Fitting a helical minibinder to a Pseudonocardia CBS domain-containing protein

An exposed tryptophan among charged side chains poses a mixed chemical problem. Its ring offers a broad surface to cover, but its indole NH and its neighbours need polar partners or water. That is the situation at this site on a CBS domain-containing protein from Pseudonocardia. Every structure and outcome described here is a computational prediction, and none has been measured.

The target sequence: MVAHVPRTADRVRSEFTRVGEADRPAREQSGRRPRSPGPRHREEELMNIADVLDAKGRTVHSVVPWATVAEAVERLEKHRVGALLVSDGDGRINGIVSERDVIRELARRGTRLLAANVEDIMTRNVSTASSTESLTHAMALMTRGRYRHLPVVDRGQLVGLVSIGDLVQHRVREMELQTGVLRDAYLAAR

The starting binder, a 65-residue minibinder with two helices: PEIDPNMSPEEIAAARRLQPQIDEAARKVREARERIRRDGGSPEAEAELERLKEEFRRLEEEAEQ

Here is the predicted structure of the unmutated complex.
């Protein structure tokens, strides 16, 4: 899949309106008398990747495939991120280069690694997810594939990059909120 | 080059002025790489590729100052 890599966050944001929520007000409007849905569904309590991106930011740091590993290391440190998208600006995701990739290859190549091109060590087979996917689905995908970073692509456009740590952090918050709601409901019913 | 919150207004303006040149330099590198993949390399083609990479790197460094 070729996903377009925007150069600025402004292009990404113009595609993120609350389309799903705005497009579905109508359950209360169907029929001559509204029929309430059954008991609340648990899927309405789940955060999605868009919620994570709203909290962490949507900027995706990147390097070109012909950048040196030294340049990638400098960019990882400058932006305080664990991975960079690798893209040559033609709208493709060429891969992801991570601190883990650098450490692994440093053990193999020693200091000669620093002069190598990023494309020589990057992870190439990059799976993506849409921003509307749930945290639990995204985490399951990453666990099965052993991916630590997941580009987020909506309608062929790159809209963010999330790490397994980002998802875990927000999934824990989601569970804490769910637990607090159940506790409050229990206490109120006493 | 990406805009970040630590950049001064002057740095942001410089980055925006240089972006078209950076894009063109990246395009030249991409095309040179594709030509080598298609036609095979030669010492001359490889030297030109390295020159284009250095120009791209120089422009990126200038934009970050």
């Amino acid at each position: 899949m070729v996903a377009h890599v925007p150069r600025t966050a402004d292009r990404v944001r113009s595609e993120f309106t609350r389309v799903g929520e705005a497009d579905r007000p109508a359950r209360e409007q169907s029929g001559r008398r509204p029929r309430s849905p059954g008991p609340r569904h648990r899927e309405e309590e789940l955060m999605n990747i868009a919620d994570v991106l709203d909290a962490k930011g949507r900027t995706v740091h990147s390097v070109v495939p012909w950048a040196t590993v030294a340049e990638a290391v400098e960019r990882l440190e400058k932006h305080r991120v664990g991975a960079l998208l690798v893209s040559d600006g033609d709208g493709r995701i060429n891969g992801i280069v991570s601190e883990r990739d650098v450490i692994r290859e440093l053990a193999r190549r020693g200091t000669r690694l620093l002069a190598a091109n990023v494309e020589d060590i990057m992870t190439r087979n990059v799976s993506t997810a849409s921003s509307t996917e749930s945290l639990t689905h995204a985490m399951a995908l990453m666990t099965r594939g052993r991916y630590r970073h997941l580009p987020v692509v909506d309608r062929g456009q790159l809209v963010g990059l999330v790490s397994i740590g980002d998802l875990v952090q927000h999934r824990v918050r989601e569970m804490e909120l769910q637990t607090g709601v159940l506790r409050d409901a229990y206490l109120a019913a006493r | 080059p990406e805009i970040d919150p630590n950049m001064s207004p002057e740095e942001i303006a410089a980055a925006r002025r240089l972006q078209p040149q950076i894009d063109e330099a990246a395009r030249k590198v991409r095309e040179a790489r594709e030509r080598i993949r298609r036609d095979g390399g030669s010492p001359e083609a490889e030297a030109e590729l390295e020159r284009l990479k250095e120009e791209f790197r120089r422009l990126e460094e200038e934009a970050e100052q």

In the starting model, the binder's A26, V29 and R33 on helix 1 and K53 and F56 on helix 2 surround W66, in a target loop. Binder D23, R30 and R33 reach target R7, D88 and E119, respectively. Binder R57, E60 and E64 form salt bridges to a target helix bearing E71, R75 and K78. Each trial mutates the baseline, the best design so far, and is compared with it.

Trial 1 makes F56S on helix 2, and the modelled interface improves. The phenylalanine lay against target V64 and W66. Serine gives up V64 but still touches W66 and now hydrogen bonds to it. The pose shifts, with binder R57 gaining a hydrogen bond to the W66 backbone, R30 a salt bridge to target D90, and E64 packing against target R75. A small polar side chain may let the helix settle more favorably around the tryptophan. F56S enters the baseline.

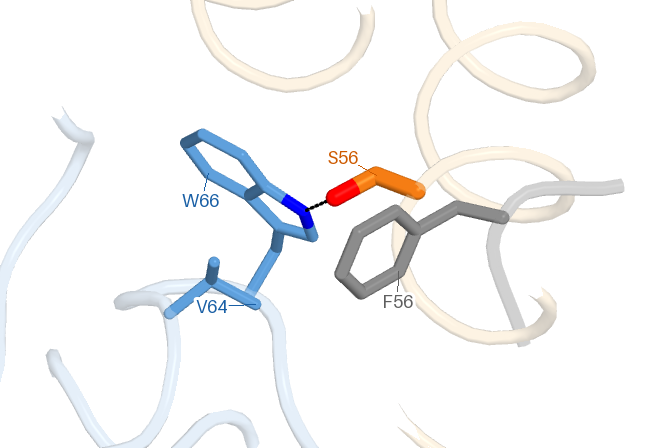
F56S beside target V64 and W66, with the old side chain gray, the new one orange and target residues blue. Only one of the repeated predictions is pictured each time, with dashes for its possible hydrogen bonds; only those that persist from model to model count as bonds in the text.

Trial 2 combines K53Q and R57M on helix 2 and scores far below the baseline. Both original side chains rested on target W66, and R57 also bonded to its backbone, which a methionine side chain cannot do in the same way. The variant has no reliable pose, and this trial alone cannot apportion the loss.

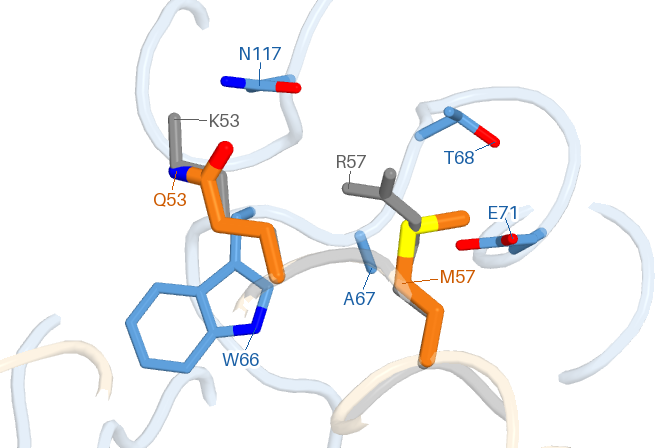
R57M and K53Q overlaid on the earlier pose, with target W66, A67, T68, E71 and N117.

In trial 3, A26V on helix 1 joins K53Q, and the modelled interface deteriorates sharply. Both positions bordered target W66, and the binder can no longer be placed with confidence. Valine is bulkier than alanine and less suited to a helix, but K53Q, shared with the previous trial, could account for the result.

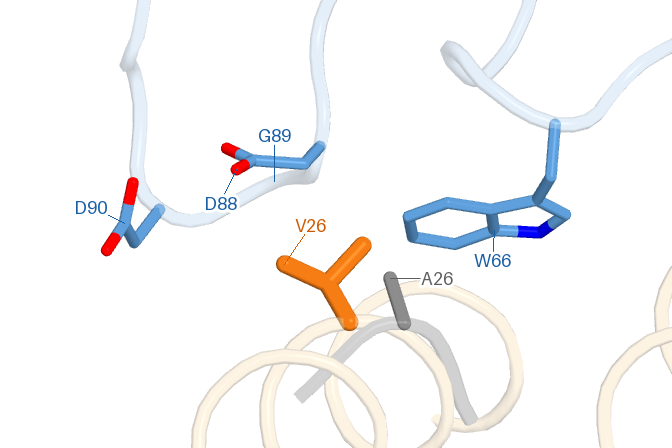
A26V overlaid on the earlier pose, with target W66, D88, G89 and D90.

Trial 4 pairs A26Y with E60N on helix 2, and the design scores below the baseline. Tyrosine keeps alanine's contact with target W66 and adds V64. Neutral N60, however, only grazes target V64, E71 and R75, whereas E60 formed a salt bridge with R75. The pose moves, and binder R30 loses its salt bridge to D90. The lost charge pairs may outweigh the added packing, though either mutation could be responsible.

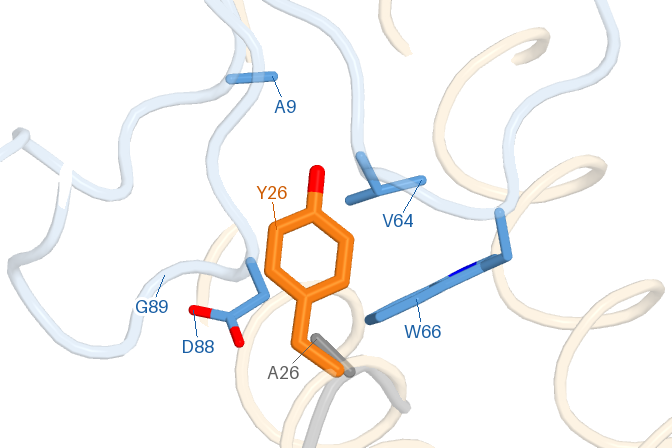
A26Y with the old binder overlaid on the new pose, near target A9, V64, W66, D88 and G89.

Trial 5 tests K53Q alone, and it scores far below the baseline. Lysine lay against target W66; with glutamine, no dependable pose emerges. Lysine's long aliphatic stem and positive tip both suit an aromatic ring, and a shorter, neutral amide plausibly replaces neither well. Since K53Q suffices for a large loss, trials 2 and 3 say little about R57M or A26V.

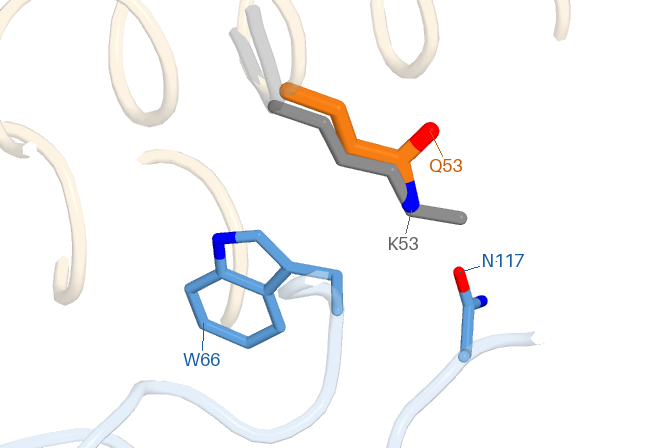
K53Q overlaid on the earlier pose, with target W66 and N117.

With R33V and R57H in trial 6, the modelled interface deteriorates severely. Binder R33 formed a salt bridge with target E119, and R57 touched W66 and bonded to its backbone. Valine has no charge, and histidine is shorter than arginine and mostly neutral. Those losses could explain why the pose becomes uncertain, but their shares are unknown.

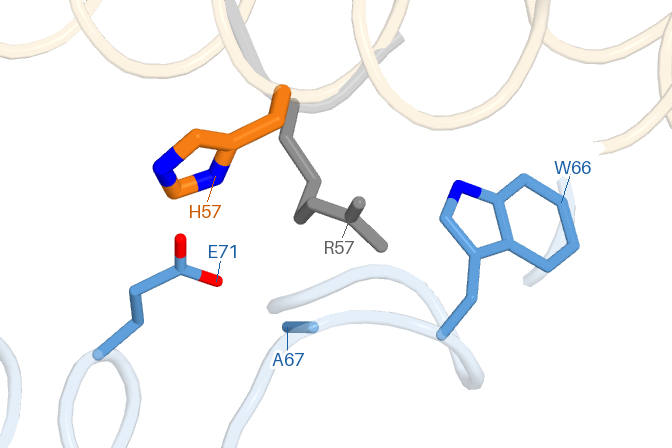
R57H overlaid on the earlier pose, with target W66, A67 and E71.

Trial 7 introduces A26W and V29L on helix 1 and scores well below the baseline, a large drop. The original side chains both touched target W66, and the variant finds no convincing placement. Enlarging residues on adjacent turns may crowd the tryptophan, although neither mutation is tested alone.

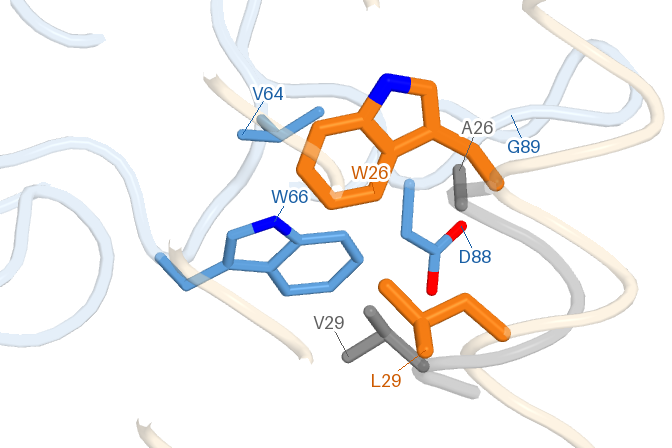
A26W and V29L overlaid on the earlier pose, with target V64, W66, D88 and G89.

Trial 8, G41P in the loop between the binder's helices, scores level with the baseline. Neither residue makes a lasting target contact. Proline restricts the backbone and the pose shifts, but without evident benefit, so glycine stays.

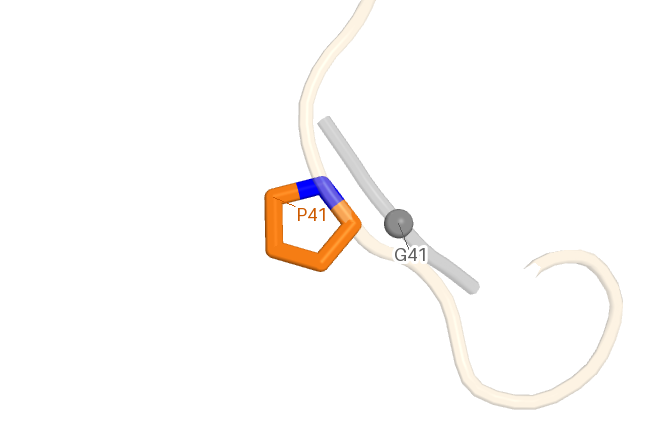
G41P, with no target residue close enough to draw.

Trial 9 makes A26N, and the design scores above the baseline. Asparagine lies against target W66, as alanine did. In the adjusted pose, binder R57 gains a hydrogen bond to target N117, while R30 loses its salt bridge to D90. A compact amide may suit the edge of this partly polar site, but it makes no new hydrogen bond to the target itself, so the benefit may be indirect. A26N is carried forward alongside F56S.

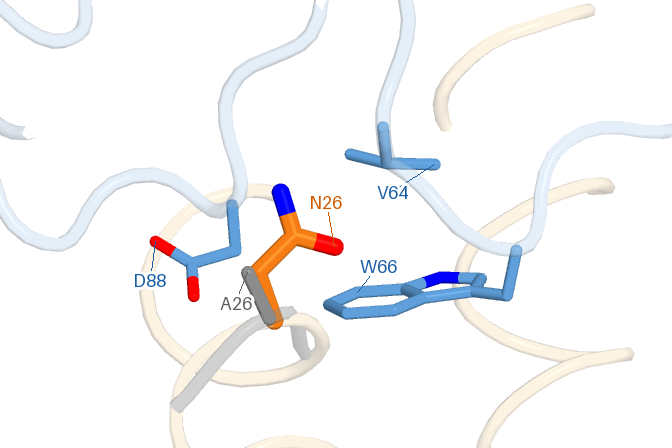
A26N with the old binder overlaid on the new pose, near target V64, W66 and D88.

After E46D on helix 2 in trial 10, the modelled interface is about as good as before. Neither acid engages the target steadily. The pose shifts so that binder Q19 touches target A9 and bonds to its backbone, while binder E61 approaches the like-charged target E74. These effects may offset each other, and the mutation is not kept.

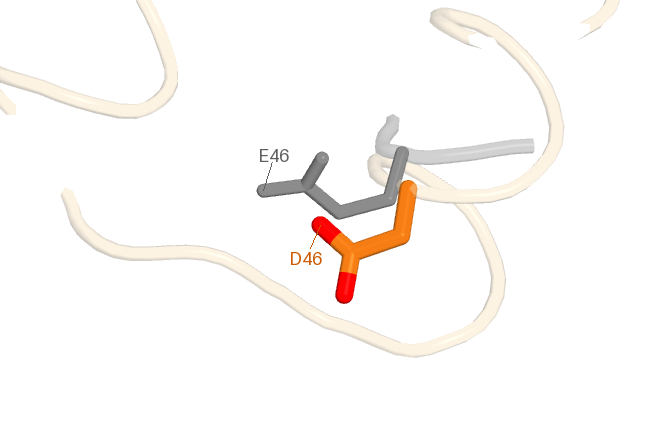
E46D, with no target residue within drawing range.

Trial 11, E54A on helix 2, also scores about even with the baseline. This position has no stable target contact with either side chain. As the binder moves, its R57 trades the hydrogen bond to target N117 for packing on A67, apparently a neutral exchange. The baseline stands.

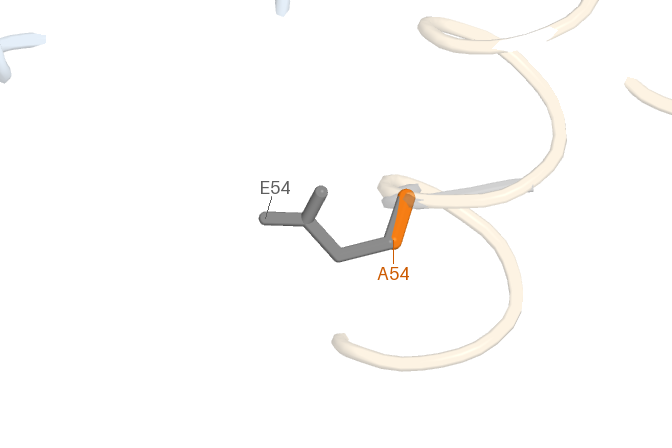
E54A, with no target residue near enough to show.

Trial 12 combines E11Q and P20V on helix 1, and the modelled interface improves. Neither position holds a target contact before or after. The pose shifts and brings binder E61 near target E74, which should be repulsive, so the contacts do not explain the gain. Replacing proline restores a backbone NH and might regularize the helix, while E11Q removes a negative charge, but neither can be credited separately. Both join the baseline.

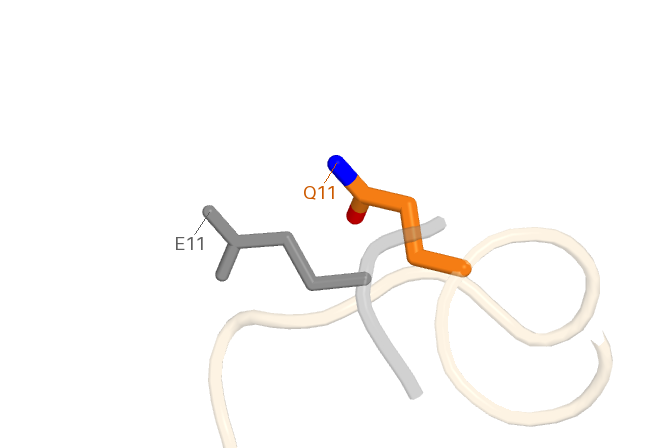
E11Q with the old binder overlaid on the new pose and no target residue close enough to draw.

In trial 13, E60L scores below the baseline. By now binder E60 only brushes target V64 and R75. Leucine packs against V64, the pose changes, and binder E61 moves away from target E74. Both contact changes look helpful, so they do not account for the loss. Perhaps an acid near R75 remains useful even without a steady salt bridge, which would also fit the result with E60N.

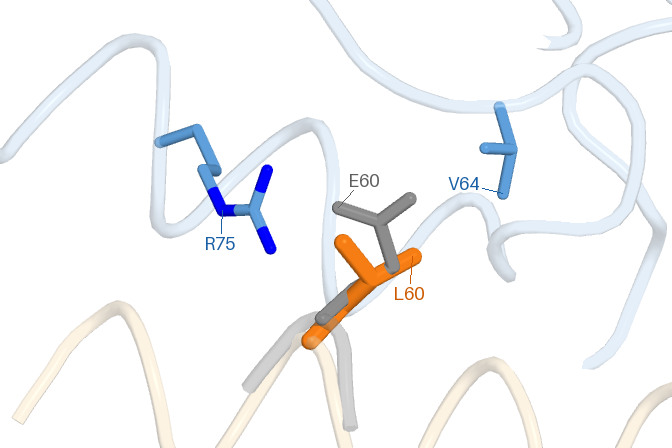
E60L beside target V64 and R75.

Trial 14 makes R30F on helix 1, and the modelled interface deteriorates greatly. Arginine lay along target D88 and D90 and hydrogen bonded to the D88 backbone. Phenylalanine touches D88 and target R92, but brings neither a hydrogen bond donor nor a positive charge to this acidic loop. The pose shifts, and binder R57 loses target T68 and N117. R30 therefore seems to help position both helices.

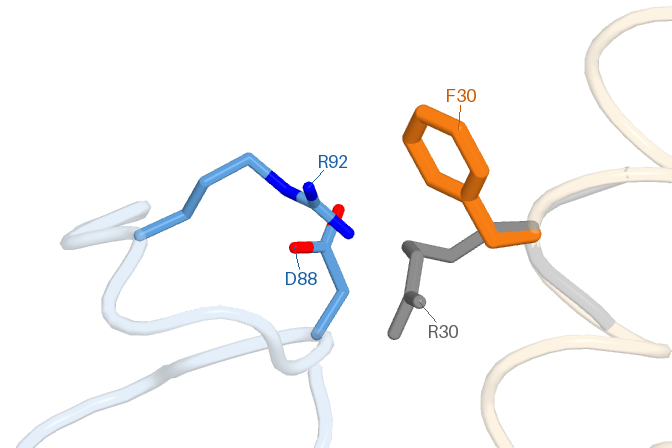
R30F with the old binder overlaid on the new pose, near target D88 and R92.

S42T, in trial 15, leaves the design on a par with the baseline. This conservative mutation sits in the binder's connecting loop, where neither hydroxyl side chain has a steady target partner. It is not adopted.

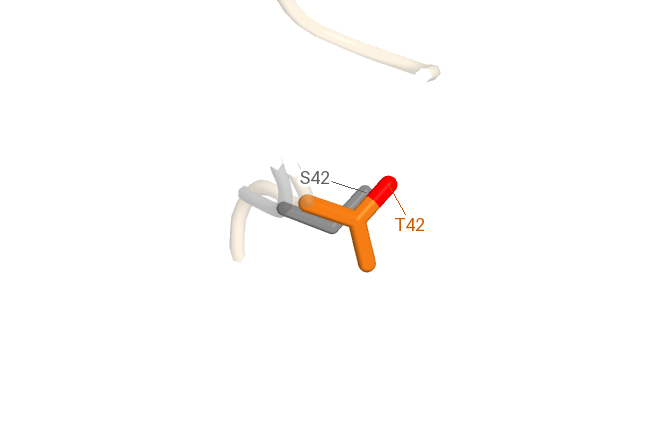
S42T, with no target residue in drawing range.

Trial 16 makes I12V on helix 1, with no appreciable change in the modelled interface. Neither residue holds on to the target, and the missing methylene seems to matter little. Isoleucine remains.

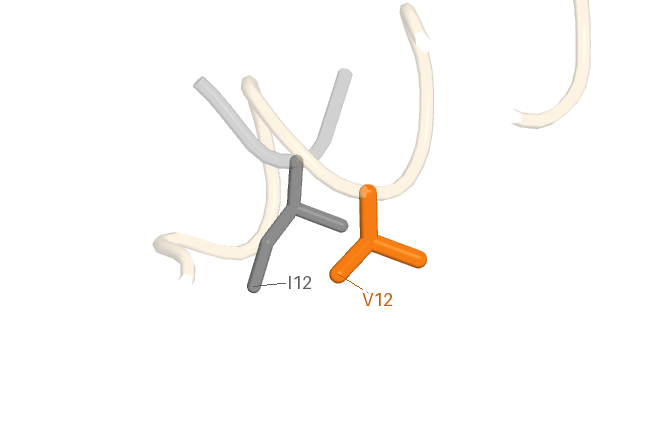
I12V, with no target residue close enough to show.

Trial 17 pairs D39E on helix 1 with A63G on helix 2 and roughly matches the baseline. Neither position has a persistent target contact in either design. The first mutation preserves charge, and any cost of glycine in the helix goes unseen in the pair. Neither is kept.

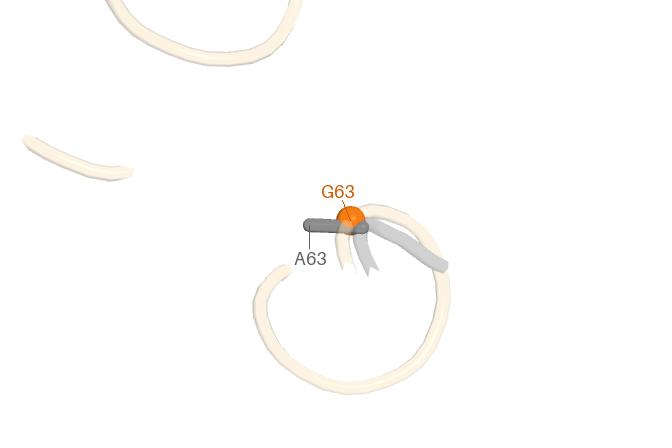
A63G with the old binder overlaid on the new pose and no target residue near enough to draw.

Trial 18 combines V29I and E60M and scores far below the baseline. Binder V29 rested on target W66, while E60 lightly touched V64 and R75; the variant has no trustworthy pose. Extra bulk beside the tryptophan and loss of the acid would each fit earlier trials, but they cannot be separated here.

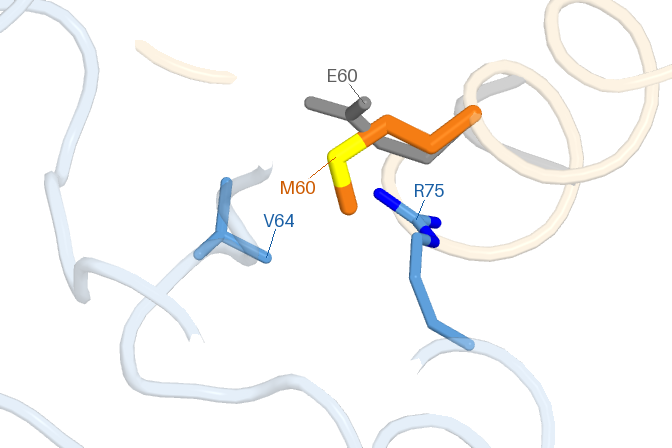
E60M overlaid on the earlier pose, with target V64 and R75.

The best design is the one from trial 12, carrying E11Q, P20V, A26N and F56S. It scores far above the starting binder, and its predicted interface is confident.

Its sequence: PEIDPNMSPEQIAAARRLQVQIDEANRKVREARERIRRDGGSPEAEAELERLKEESRRLEEEAEQ

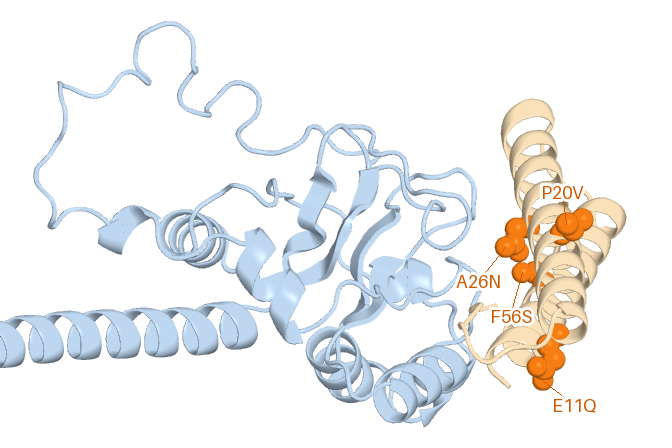
The final complex, with the target pale blue, the binder pale orange and side chains that differ from the start as orange spheres.

The predictions favor a binder that surrounds target W66 with compact side chains and long basic ones. Single mutations support serine over phenylalanine at binder position 56, asparagine over alanine at 26, and lysine over glutamine at 53. V29 and R57 complete this surface, with R57 hydrogen bonding to the W66 backbone and to target N117. Their replacements all fare badly, though only in paired mutations, so the case for keeping them is less direct.

Around that centre, the models favor complementary charge. Binder position 30 is best left as arginine against the target's D88 and D90 loop, and position 60 as glutamate near R75. Binder D23 pairs with target R7, R33 with E119, and E64 with R75 and K78, although none of these is tested alone. The predictions argue against replacing R30 or E60 with hydrophobic residues, removing the lysine at 53, or assuming that more bulk around W66 will help. Most mutations away from the interface change little, but the gain from E11Q with P20V suggests that the body of helix 1 also deserves attention.